The target was the UPF0102 protein H8709_01705 from Eubacteriales.

Target sequence: MSRRDTGRLGEDVCGKVLAAAGYQIVARNYHSRYGEIDLIAQKDGVLAFVEVKARREDSIALPREFVDIKKQRKIIKTALSYLSVTGSPLQPRFDVFEVCLDPSTGKVSGTQHIENAFEAGDIDEIF

Starting nanobody, numbered sequentially along the chain: EVQLVESGGGVVQPGGSLRLSCVASRIISKMKMMAWYRQTPGNQRDWLATIYGNNNTFYADSVKGRFTVSRDNAKNTVYLQMNSLRPEDTALYYCRDILNNYWGQGTLVTVSS

A model of the two together, with the target as the first chain:
């Protein structure tokens, strides 16, 4: 399975899991001049900007995969672009959706939705 | 930490005008997504208006045409110009940095005949 196919699989799974949890998916693969956001979803007054990350089950038990600072800045700038165009009054939240892969098949073996994985205030130097 | 300080509240007659100010600490707030809310006793805070860093603005239907949100980047200040005030506009008015989830302490506006 190619890296492109794995990425599409993870994003499709993310969409289905979030929808089952009551989120409305409002955008997929949203682009701005600063970067892109994998999914944008809303629920209960929150607008979640979701980064999808894949992890193999057989990987060393590391601190959870995080979005590095450079990627966080791109996501936050892209989210502001989306918000300023749509006028959404919802509370922005920056999430990570982790997809675990079975190393023998390359299939999804589990998922974890990490709400509020990073905050805009933590990276105030880019603003 | 960000400090948001509202001012400009007071007592005004119906049909009058007031301008509220919200000064944000430049240390950690770049005012990229700033909003005004109001609250009456026993009710939730109501969103009124949002202004973004690019000066795009959005308004609740209840205040469109009467209220104008604006900003002065040099003073790190957001304003709410309130015209044609009515007794039902009496409330505690709050400024909020939505992106960073900071609230001010509020300024009281009383519209009485």
């Amino acid at each position: 399975m190619s890296r492109r196919d794995t990425g599409r699989l993870g994003e499709d799974v993310c969409g289905k899991v979030l929808a089952a949890a009551g989120y409305q998916i409002v955008a997929r693969n949203y682009h701005s001049r600063y970067g892109e956001i994998d999914l944008i979803a809303q629920k209960d007054g929150v607008l979640a900007f979701v980064e999808v990350k894949a992890r193999r089950e057989d990987s060393i038990a590391l601190p959870r995969e995080f979005v590095d600072i450079k990627k966080q800045r791109k996501i936050i700038k892209t989210a502001l672009s989306y918000l300023s165009v749509t006028g959404s009054p919802l509370q922005p939240r920056f999430d990570v959706f982790e997809v675990c892969l079975d190393p023998s098949t390359g299939k999804v073996s589990g998922t974890q939705h990490i709400e509020n994985a990073f905050e805009a205030g933590d990276i105030d130097e880019i603003f | 930490e960000v400090q948001l300080v509202e001012s400009g509240g007071g007592v005004v007659q119906p049909g009058g005008s007031l301008r509220l100010s919200c000064v944000a600490s430049r240390i950690i707030s770049k005012m990229k997504m700033m909003a005004w809310y109001r609250q009456t006793p026993g009710n939730q805070r109501d969103w009124l208006a949002t202004i973004y860093g690019n000066n795009n603005t959005f308004y609740a239907d209840s205040v469109k045409g009467r209220f104008t949100v604006s900003r002065d980047n040099a003073k790190n200040t957001v304003y709410l110009q309130m015209n044609s005030l009515r007794p039902e506009d009496t409330a505690l008015y709050y400024c909020r940095d939505i992106l960073n989830n900071y609230w001010g302490q509020g300024t009281l506006v009383t519209v009485s005949s």

All structures and changes in binding described here came from computation, not experiment.

## Design 1: K30G, Y52N, N100D

The starting nanobody was the first incumbent, the design to beat. Its K30, in CDR1, rested on target F127. Y52, in CDR2, lay against target L83 and S84 and hydrogen-bonded to the L83 backbone, while N100, in CDR3, grazed target A120 and G121.

The swaps were predicted to impair binding. No reliable pose emerged, but losing the ring at 52 may have left the target's helix poorly covered.

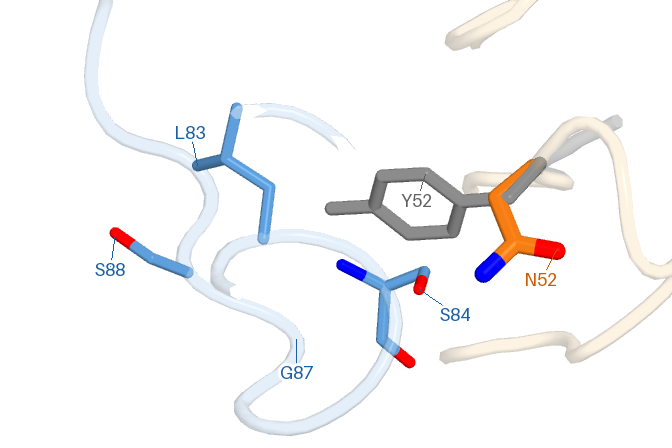
Y52N laid onto the earlier pose near target L83 and S84, with the old side chain gray, the new one orange and target residues blue. Each close-up shows one of several predicted models, with close polar atoms joined by dashes; only those that persist from model to model count as bonds in the text.

## Design 2: Y52W, R96P, L99Y

Besides Y52, this design changed CDR3 residues R96, which hydrogen-bonded to target Q91, and L99, which nestled against target L80, P92, F94 and A120.

Predicted binding was much weaker, and the binder's placement was uncertain. Proline cannot supply arginine's hydrogen bond, and the larger rings may have crowded the interface.

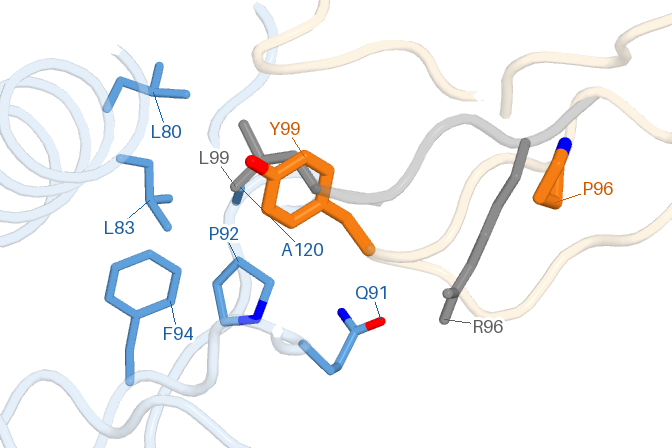
L99Y and R96P laid onto the earlier pose, near target L80, Q91, P92 and A120.

## Design 3: N56D, L99I

In CDR2, N56 hydrogen-bonded to the backbone of target S84. L99 occupied the nonpolar patch around target L80 and P92.

This pair was predicted to bind more weakly, without a dependable pose. Aspartate lacks asparagine's hydrogen-bond donor and isoleucine branches closer to the backbone than leucine, so either could have spoiled the fit.

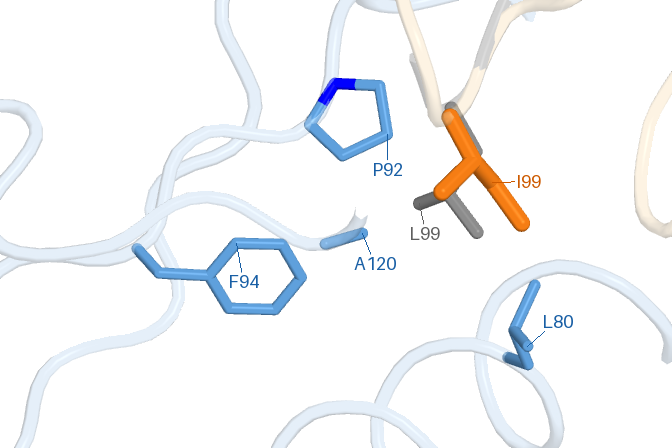
L99I laid onto the earlier pose, among target L80, P92, F94 and A120.

## Design 4: F58S, R96F

F58, in CDR2, leaned on target T86 and G87, and R96 reached target Q91.

Predicted binding was far weaker, and the complex could not be modelled with confidence. Serine probably covered too little surface, while phenylalanine had no polar group to offer Q91.

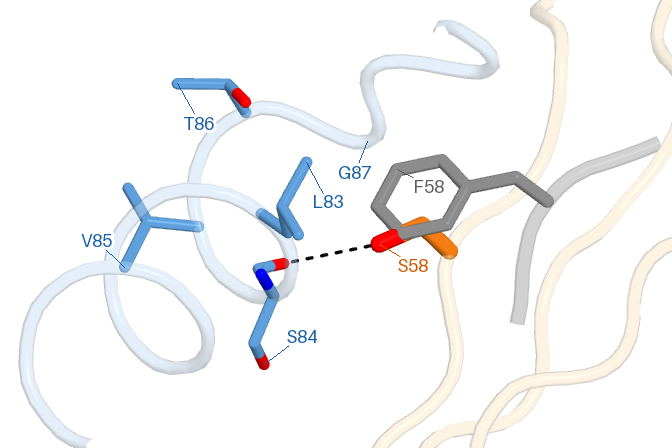
F58S beside target S84, T86 and G87.

## Design 5: K32I, N56Y, N101H

K32, in CDR1, lay against target L80, and N56 bonded to the target's S84 backbone. N101, in CDR3, had no lasting contact.

The combination was predicted to impair binding. With no trustworthy pose, the cause remained unclear, although tyrosine may have been too bulky to replace N56.

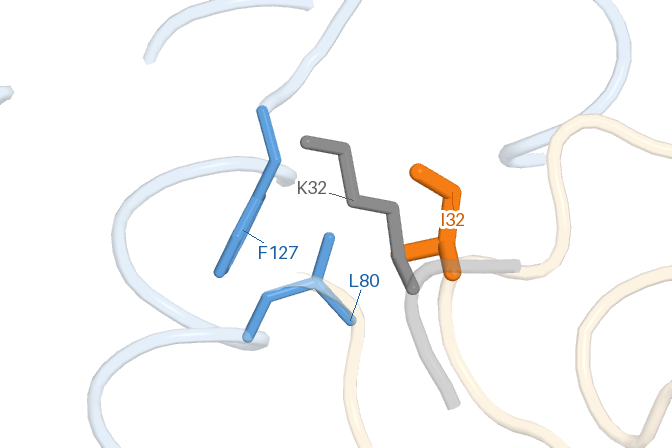
K32I near target L80 and F127.

## Design 6: K32Y, F58H, N100R

K32 touched target L80, F58 covered target T86 and G87, and N100 only skimmed target A120 and G121.

This design was predicted to bind much more tightly and became the incumbent. Y32 spanned target L80, I126 and F127. H58 stayed on target G87 and added a hydrogen bond to the S84 backbone. R100 settled against target G121, and the unchanged N56 against target S84. A broad ring on nonpolar side chains and a polar ring beside exposed backbone both plausibly helped, but their shares could not be separated.

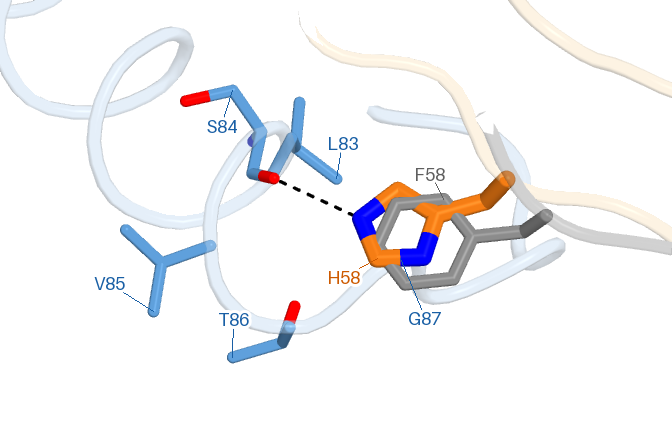
F58H beside target S84, T86 and G87.

## Design 7: Y32M, Y52Q, R96T

The incumbent's Y32 bridged target L80, I126 and F127, its Y52 covered target L83 and S84, and its R96 bonded to target Q91.

The swaps were predicted to impair binding severely, and no pose was convincing. Flexible chains were probably poor substitutes for the rings, and threonine may have fallen short of Q91.

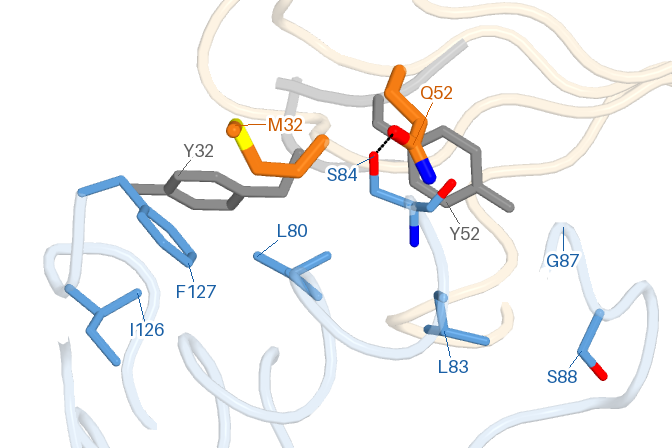
Y52Q and Y32M near target L80, L83, S84, I126 and F127.

## Design 8: Y32M, Y52D, L99D

The same tyrosines were replaced, this time with L99, which sat against target L80, P92 and A120.

Predicted binding was far weaker, with the orientation unresolved. Beyond the lost rings, placing carboxylates against largely nonpolar surface would probably cost hydration with little in return.

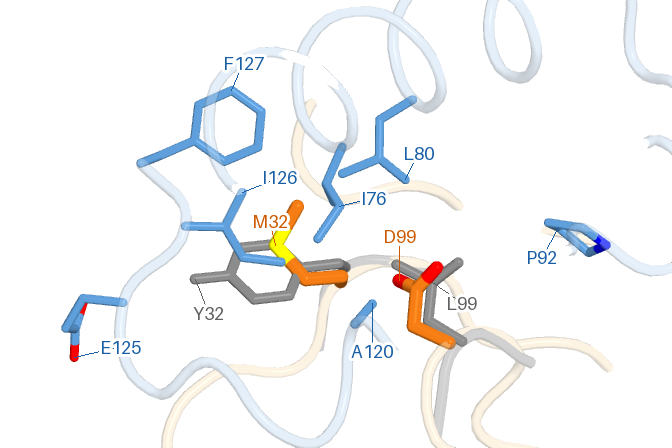
L99D and Y32M laid onto the earlier pose, near target L80, P92, A120 and F127.

## Design 9: Y32R, I98V, L99V

Y32 and L99 both touched target L80. In CDR3, I98 rested on target P92 and hydrogen-bonded through its own backbone to target Q91.

The design was predicted to bind much more weakly. R32 merely brushed target L80, A120 and I123 to E125, V99 kept only target A120, and N56 stopped pressing on target S84. V98 preserved the contacts of isoleucine, so poorer packing at 32 and 99 was the likelier cause.

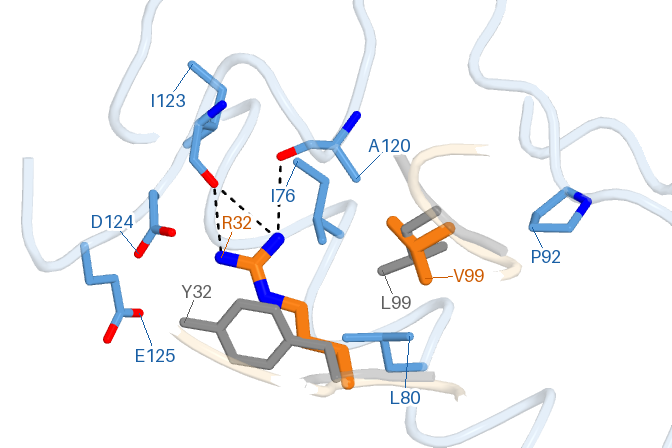
Y32R and L99V near target L80, A120 and I123 to E125.

## Design 10: Y52F, N54D

Y52 covered target L83 and S84 and bonded to the L83 backbone. Nearby in CDR2, N54 hydrogen-bonded to target S84.

Predicted binding was stronger, and this design became the incumbent. F52 kept the packing without the hydrogen bond, and D54 still bonded to S84. Elsewhere, binder M33 reached target L80, N56 traded packing on target S84 for a further hydrogen bond to it, and L99 lost target P92. The ring at 52 apparently mattered more than its hydroxyl, though neither swap was tested alone.

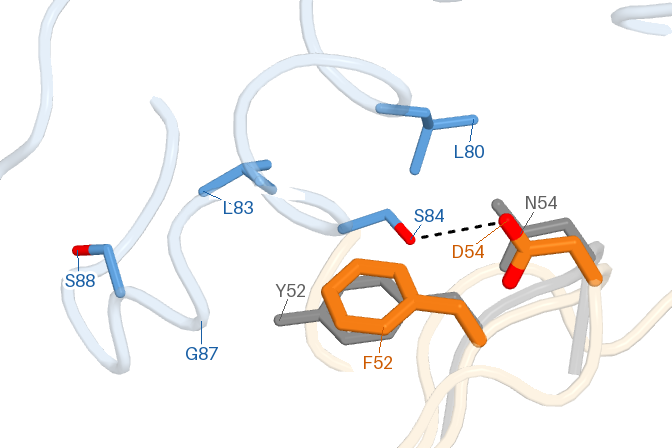
Y52F and N54D near target L80, L83 and S84.

## Design 11: S29G, L99I, R100Q

S29, in CDR1, grazed target D124. L99 now lay against target L80, F94 and A120, and R100 against target G121.

These swaps were predicted to impair binding greatly. The binder shifted, G29 and Q100 made no steady contact, I99 retained only target L80, and I98 left target P92. Together with design 3, this suggested that leucine's shape mattered at 99, beyond its nonpolar character.

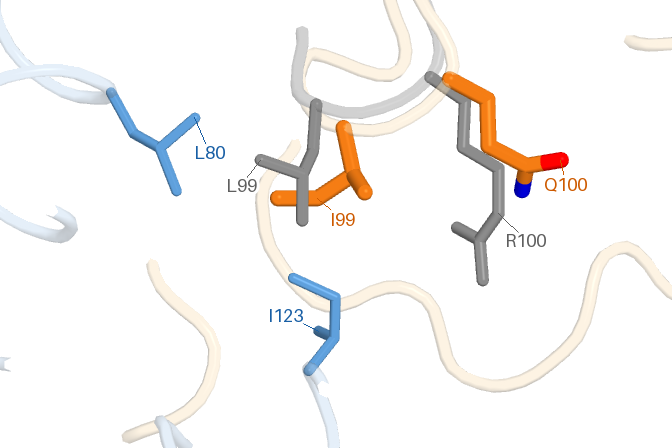
L99I and R100Q with target L80 and I123, the old binder laid onto the new pose.

## Design 12: G53S, N55G, I98V

Neither G53 nor N55, both in CDR2, consistently touched the target. I98 sat on target P92, its backbone bonded to target Q91.

The swaps were predicted to improve binding, and all were carried into a new incumbent. V98 kept the same contacts, while S53 and G55 formed none that lasted. L99 regained target P92, but M33 left target L80 and N56 lost its bond to the target's S84 backbone. These contacts did not explain the gain; glycine may have eased the CDR2 turn.

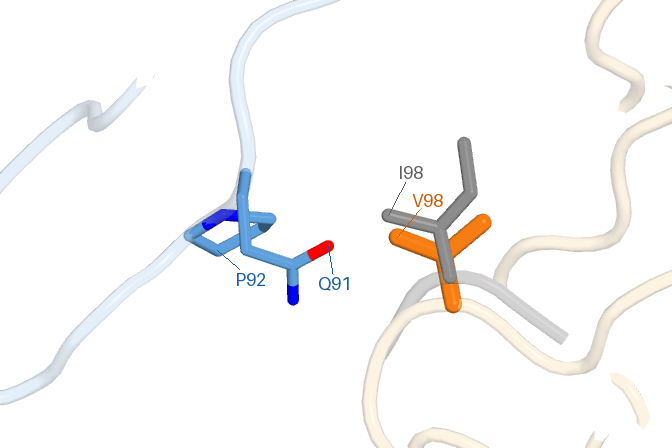
I98V beside target Q91 and P92.

## Design 13: H58F, V98I, R100N

H58 bonded to the target's S84 backbone and touched G87. V98 engaged target Q91 and P92, and R100 met target G121.

Predicted binding was much weaker, and the binder moved. F58 only grazed target S84 and V85, I98 relocated to target L80, L83 and S84, and N100 lost steady contact. Y32 gave up a hydrogen bond it had acquired to the target's I126 backbone, and F52 lost its more recent contact with target L80. Since I98 had served in earlier incumbents, the reversions at 58 and 100 seemed more likely responsible.

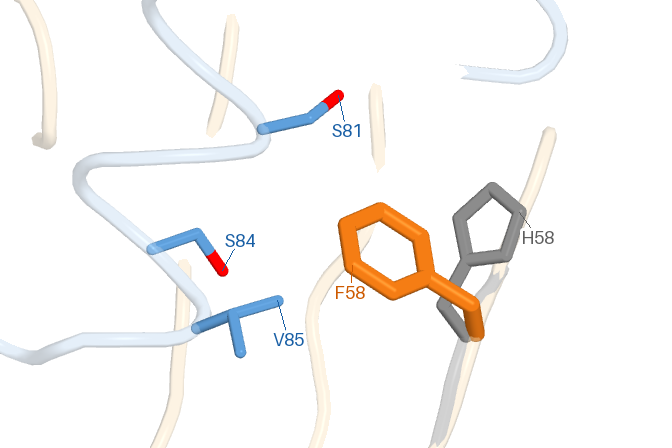
H58F near target S81, S84 and V85, the old binder laid onto the new pose.

## Design 14: Y32W, D54W, V98M

Y32 covered target L80, I126 and F127 and bonded to the I126 backbone. D54 bonded to target S84, and V98 engaged target Q91 and P92.

Predicted binding was essentially unchanged, so the incumbent stayed. W32 kept the packing but not the hydrogen bond, and W54 exchanged its predecessor's bond for packing on target L80, S84 and F127. M98 held target Q91 but lost P92, while N101 came against Q91. Added aromatic surface may have offset the losses.

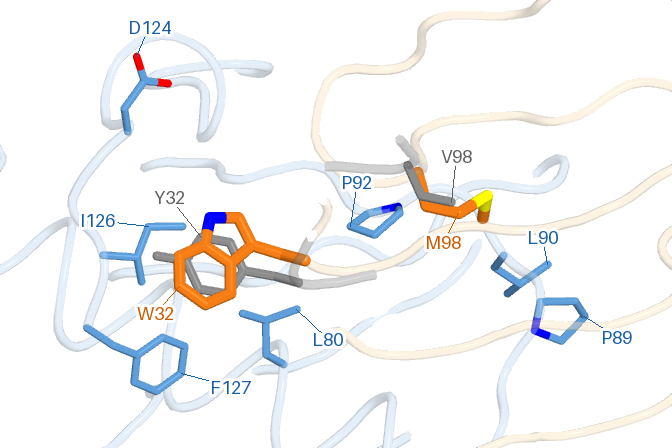
Y32W and V98M near target L80, P92, I126 and F127.

## Design 15: F52L, N56G, R96E

F52 lay across target L80, L83 and S84. N56 hydrogen-bonded to target S84, and R96 to target Q91.

This design was predicted to bind far more weakly. L52 no longer reached L80, and G56 had no steady contact, which probably loosened CDR2's grip. E96 still bonded to Q91, so any penalty from its reversed charge was not apparent in the contacts.

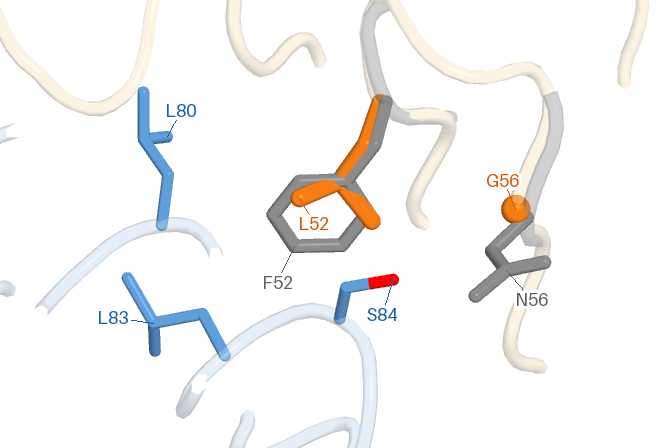
F52L and N56G near target L80, L83 and S84.

## Design 16: F52K, H58N

F52 covered target L80, L83 and S84, while H58 touched target G87 and bonded to the S84 backbone.

The pair was predicted to impair binding. In a shifted pose, K52 only skimmed target L80, S81 and S84, and N58 touched and bonded to S84. Binder M33 gained target L80 and S84, and binder Y37 bonded to the target's G87 backbone. However, Y32 lost target L80, framework W47 lost target P89, and D54 lost target S84. Lysine probably could not seat the loop as the ring had.

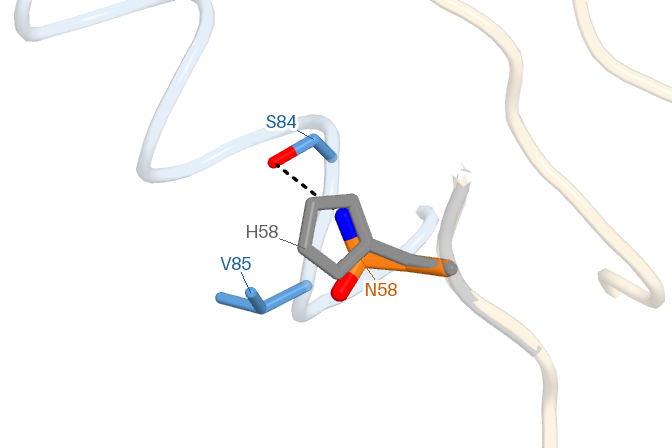
H58N near target S84 and V85, the old binder laid onto the new pose.

## Design 17: D54Q, N56R, H58V

D54, N56 and H58 all hydrogen-bonded to target S84, with H58 bonding to its backbone.

Predicted binding was weaker. Q54 made no lasting contact and V58 only touched target G87, although R56 bonded to the backbone of target S84 and V85. L99 exchanged target P92 for F94, F52 left target L80, and Y32 lost its bond to target I126. Arginine apparently could not make up for the dismantled polar cluster.

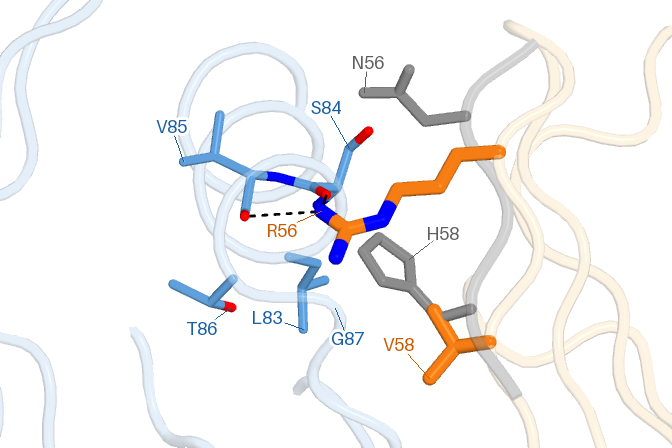
H58V and N56R along target L83 to G87.

## Design 18: K30R, Y32V

K30 by now only brushed target E125, whereas Y32 spanned target L80, I126 and F127 and bonded to the I126 backbone.

The design was predicted to bind more weakly. R30 grazed target F127, V32 retained only target L80, and F52 lost L80. Valine was probably too short to reach the target's C-terminal residues.

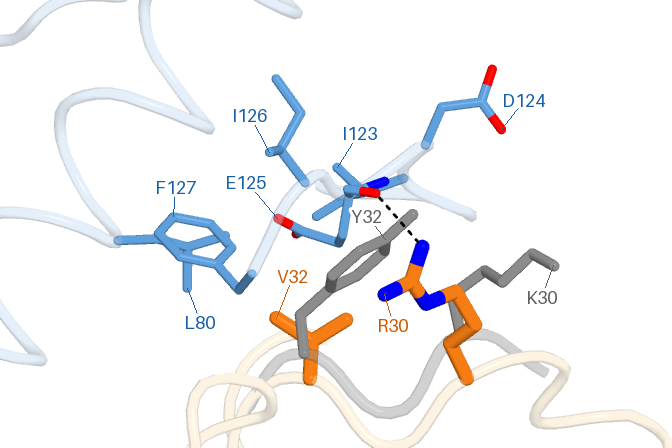
Y32V and K30R near target L80, E125, I126 and F127.

## Design 19: I28L, D54R

I28, in CDR1, had no steady contact, and D54 hydrogen-bonded to target S84.

The swaps were predicted to impair binding. L28 likewise made no steady contact. R54 left S84 and bonded to target Y34, but came close to target R33, and binder Y32 lost its bond to target I126. Repulsion between the arginines was a plausible cause.

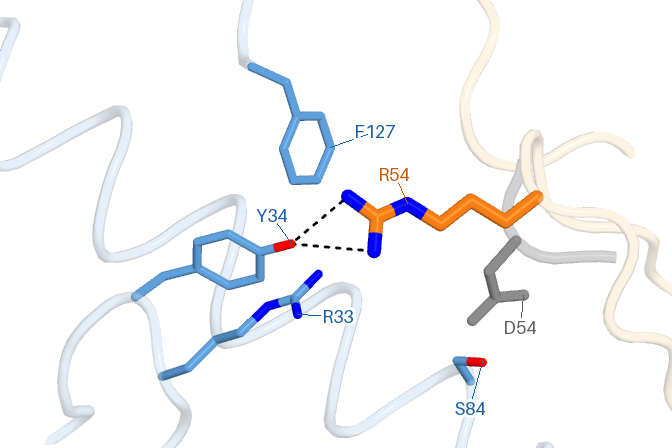
D54R with target R33, Y34, S84 and F127.

## What the predictions favored

Design 12 was the best overall, carrying K32Y, Y52F, G53S, N54D, N55G, F58H, I98V and N100R. It was predicted to bind much more tightly than the start, through a confidently modelled interface.

Final sequence: EVQLVESGGGVVQPGGSLRLSCVASRIISKMYMMAWYRQTPGNQRDWLATIFSDGNTHYADSVKGRFTVSRDNAKNTVYLQMNSLRPEDTALYYCRDVLRNYWGQGTLVTVSS

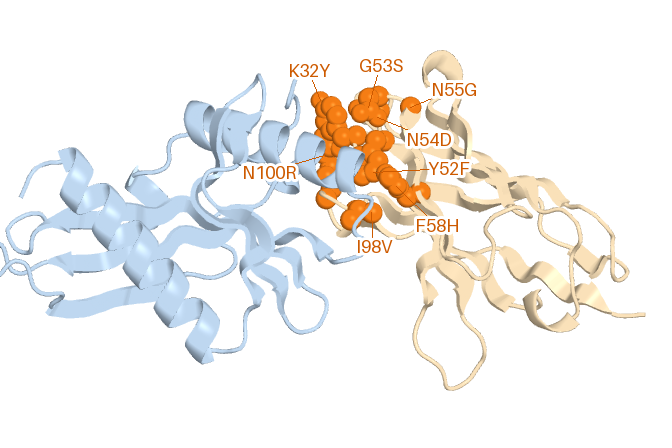
The final complex, with the target pale blue, the binder pale orange and side chains that differ from the start as orange spheres.

Because swaps came in groups, preferences at single positions remained inferences. The predictions favored nonpolar cover for the target's helix around L80 and L83: a large aromatic at binder position 32, also reaching target I126 and F127, phenylalanine at 52, and leucine at 99, extending to target P92 and A120. Binder M33 on target L83 and W47 on target P89 contributed contacts but were never varied.

Around target S84, the predictions favored hydrogen-bonding side chains in the binder's D54, N56 and H58, although tryptophan at 54 appeared tolerable. Target Q91 was met by binder R96 and the backbone of residue 98, where valine or isoleucine also covered target P92. Arginine was preferred at binder position 100, against target G121.

The predictions disfavored designs that removed the ring at binder position 32 or 52, replaced L99 even with isoleucine, gave up R96, stripped the polar groups facing target S84, or brought a positive charge at 54 near target R33.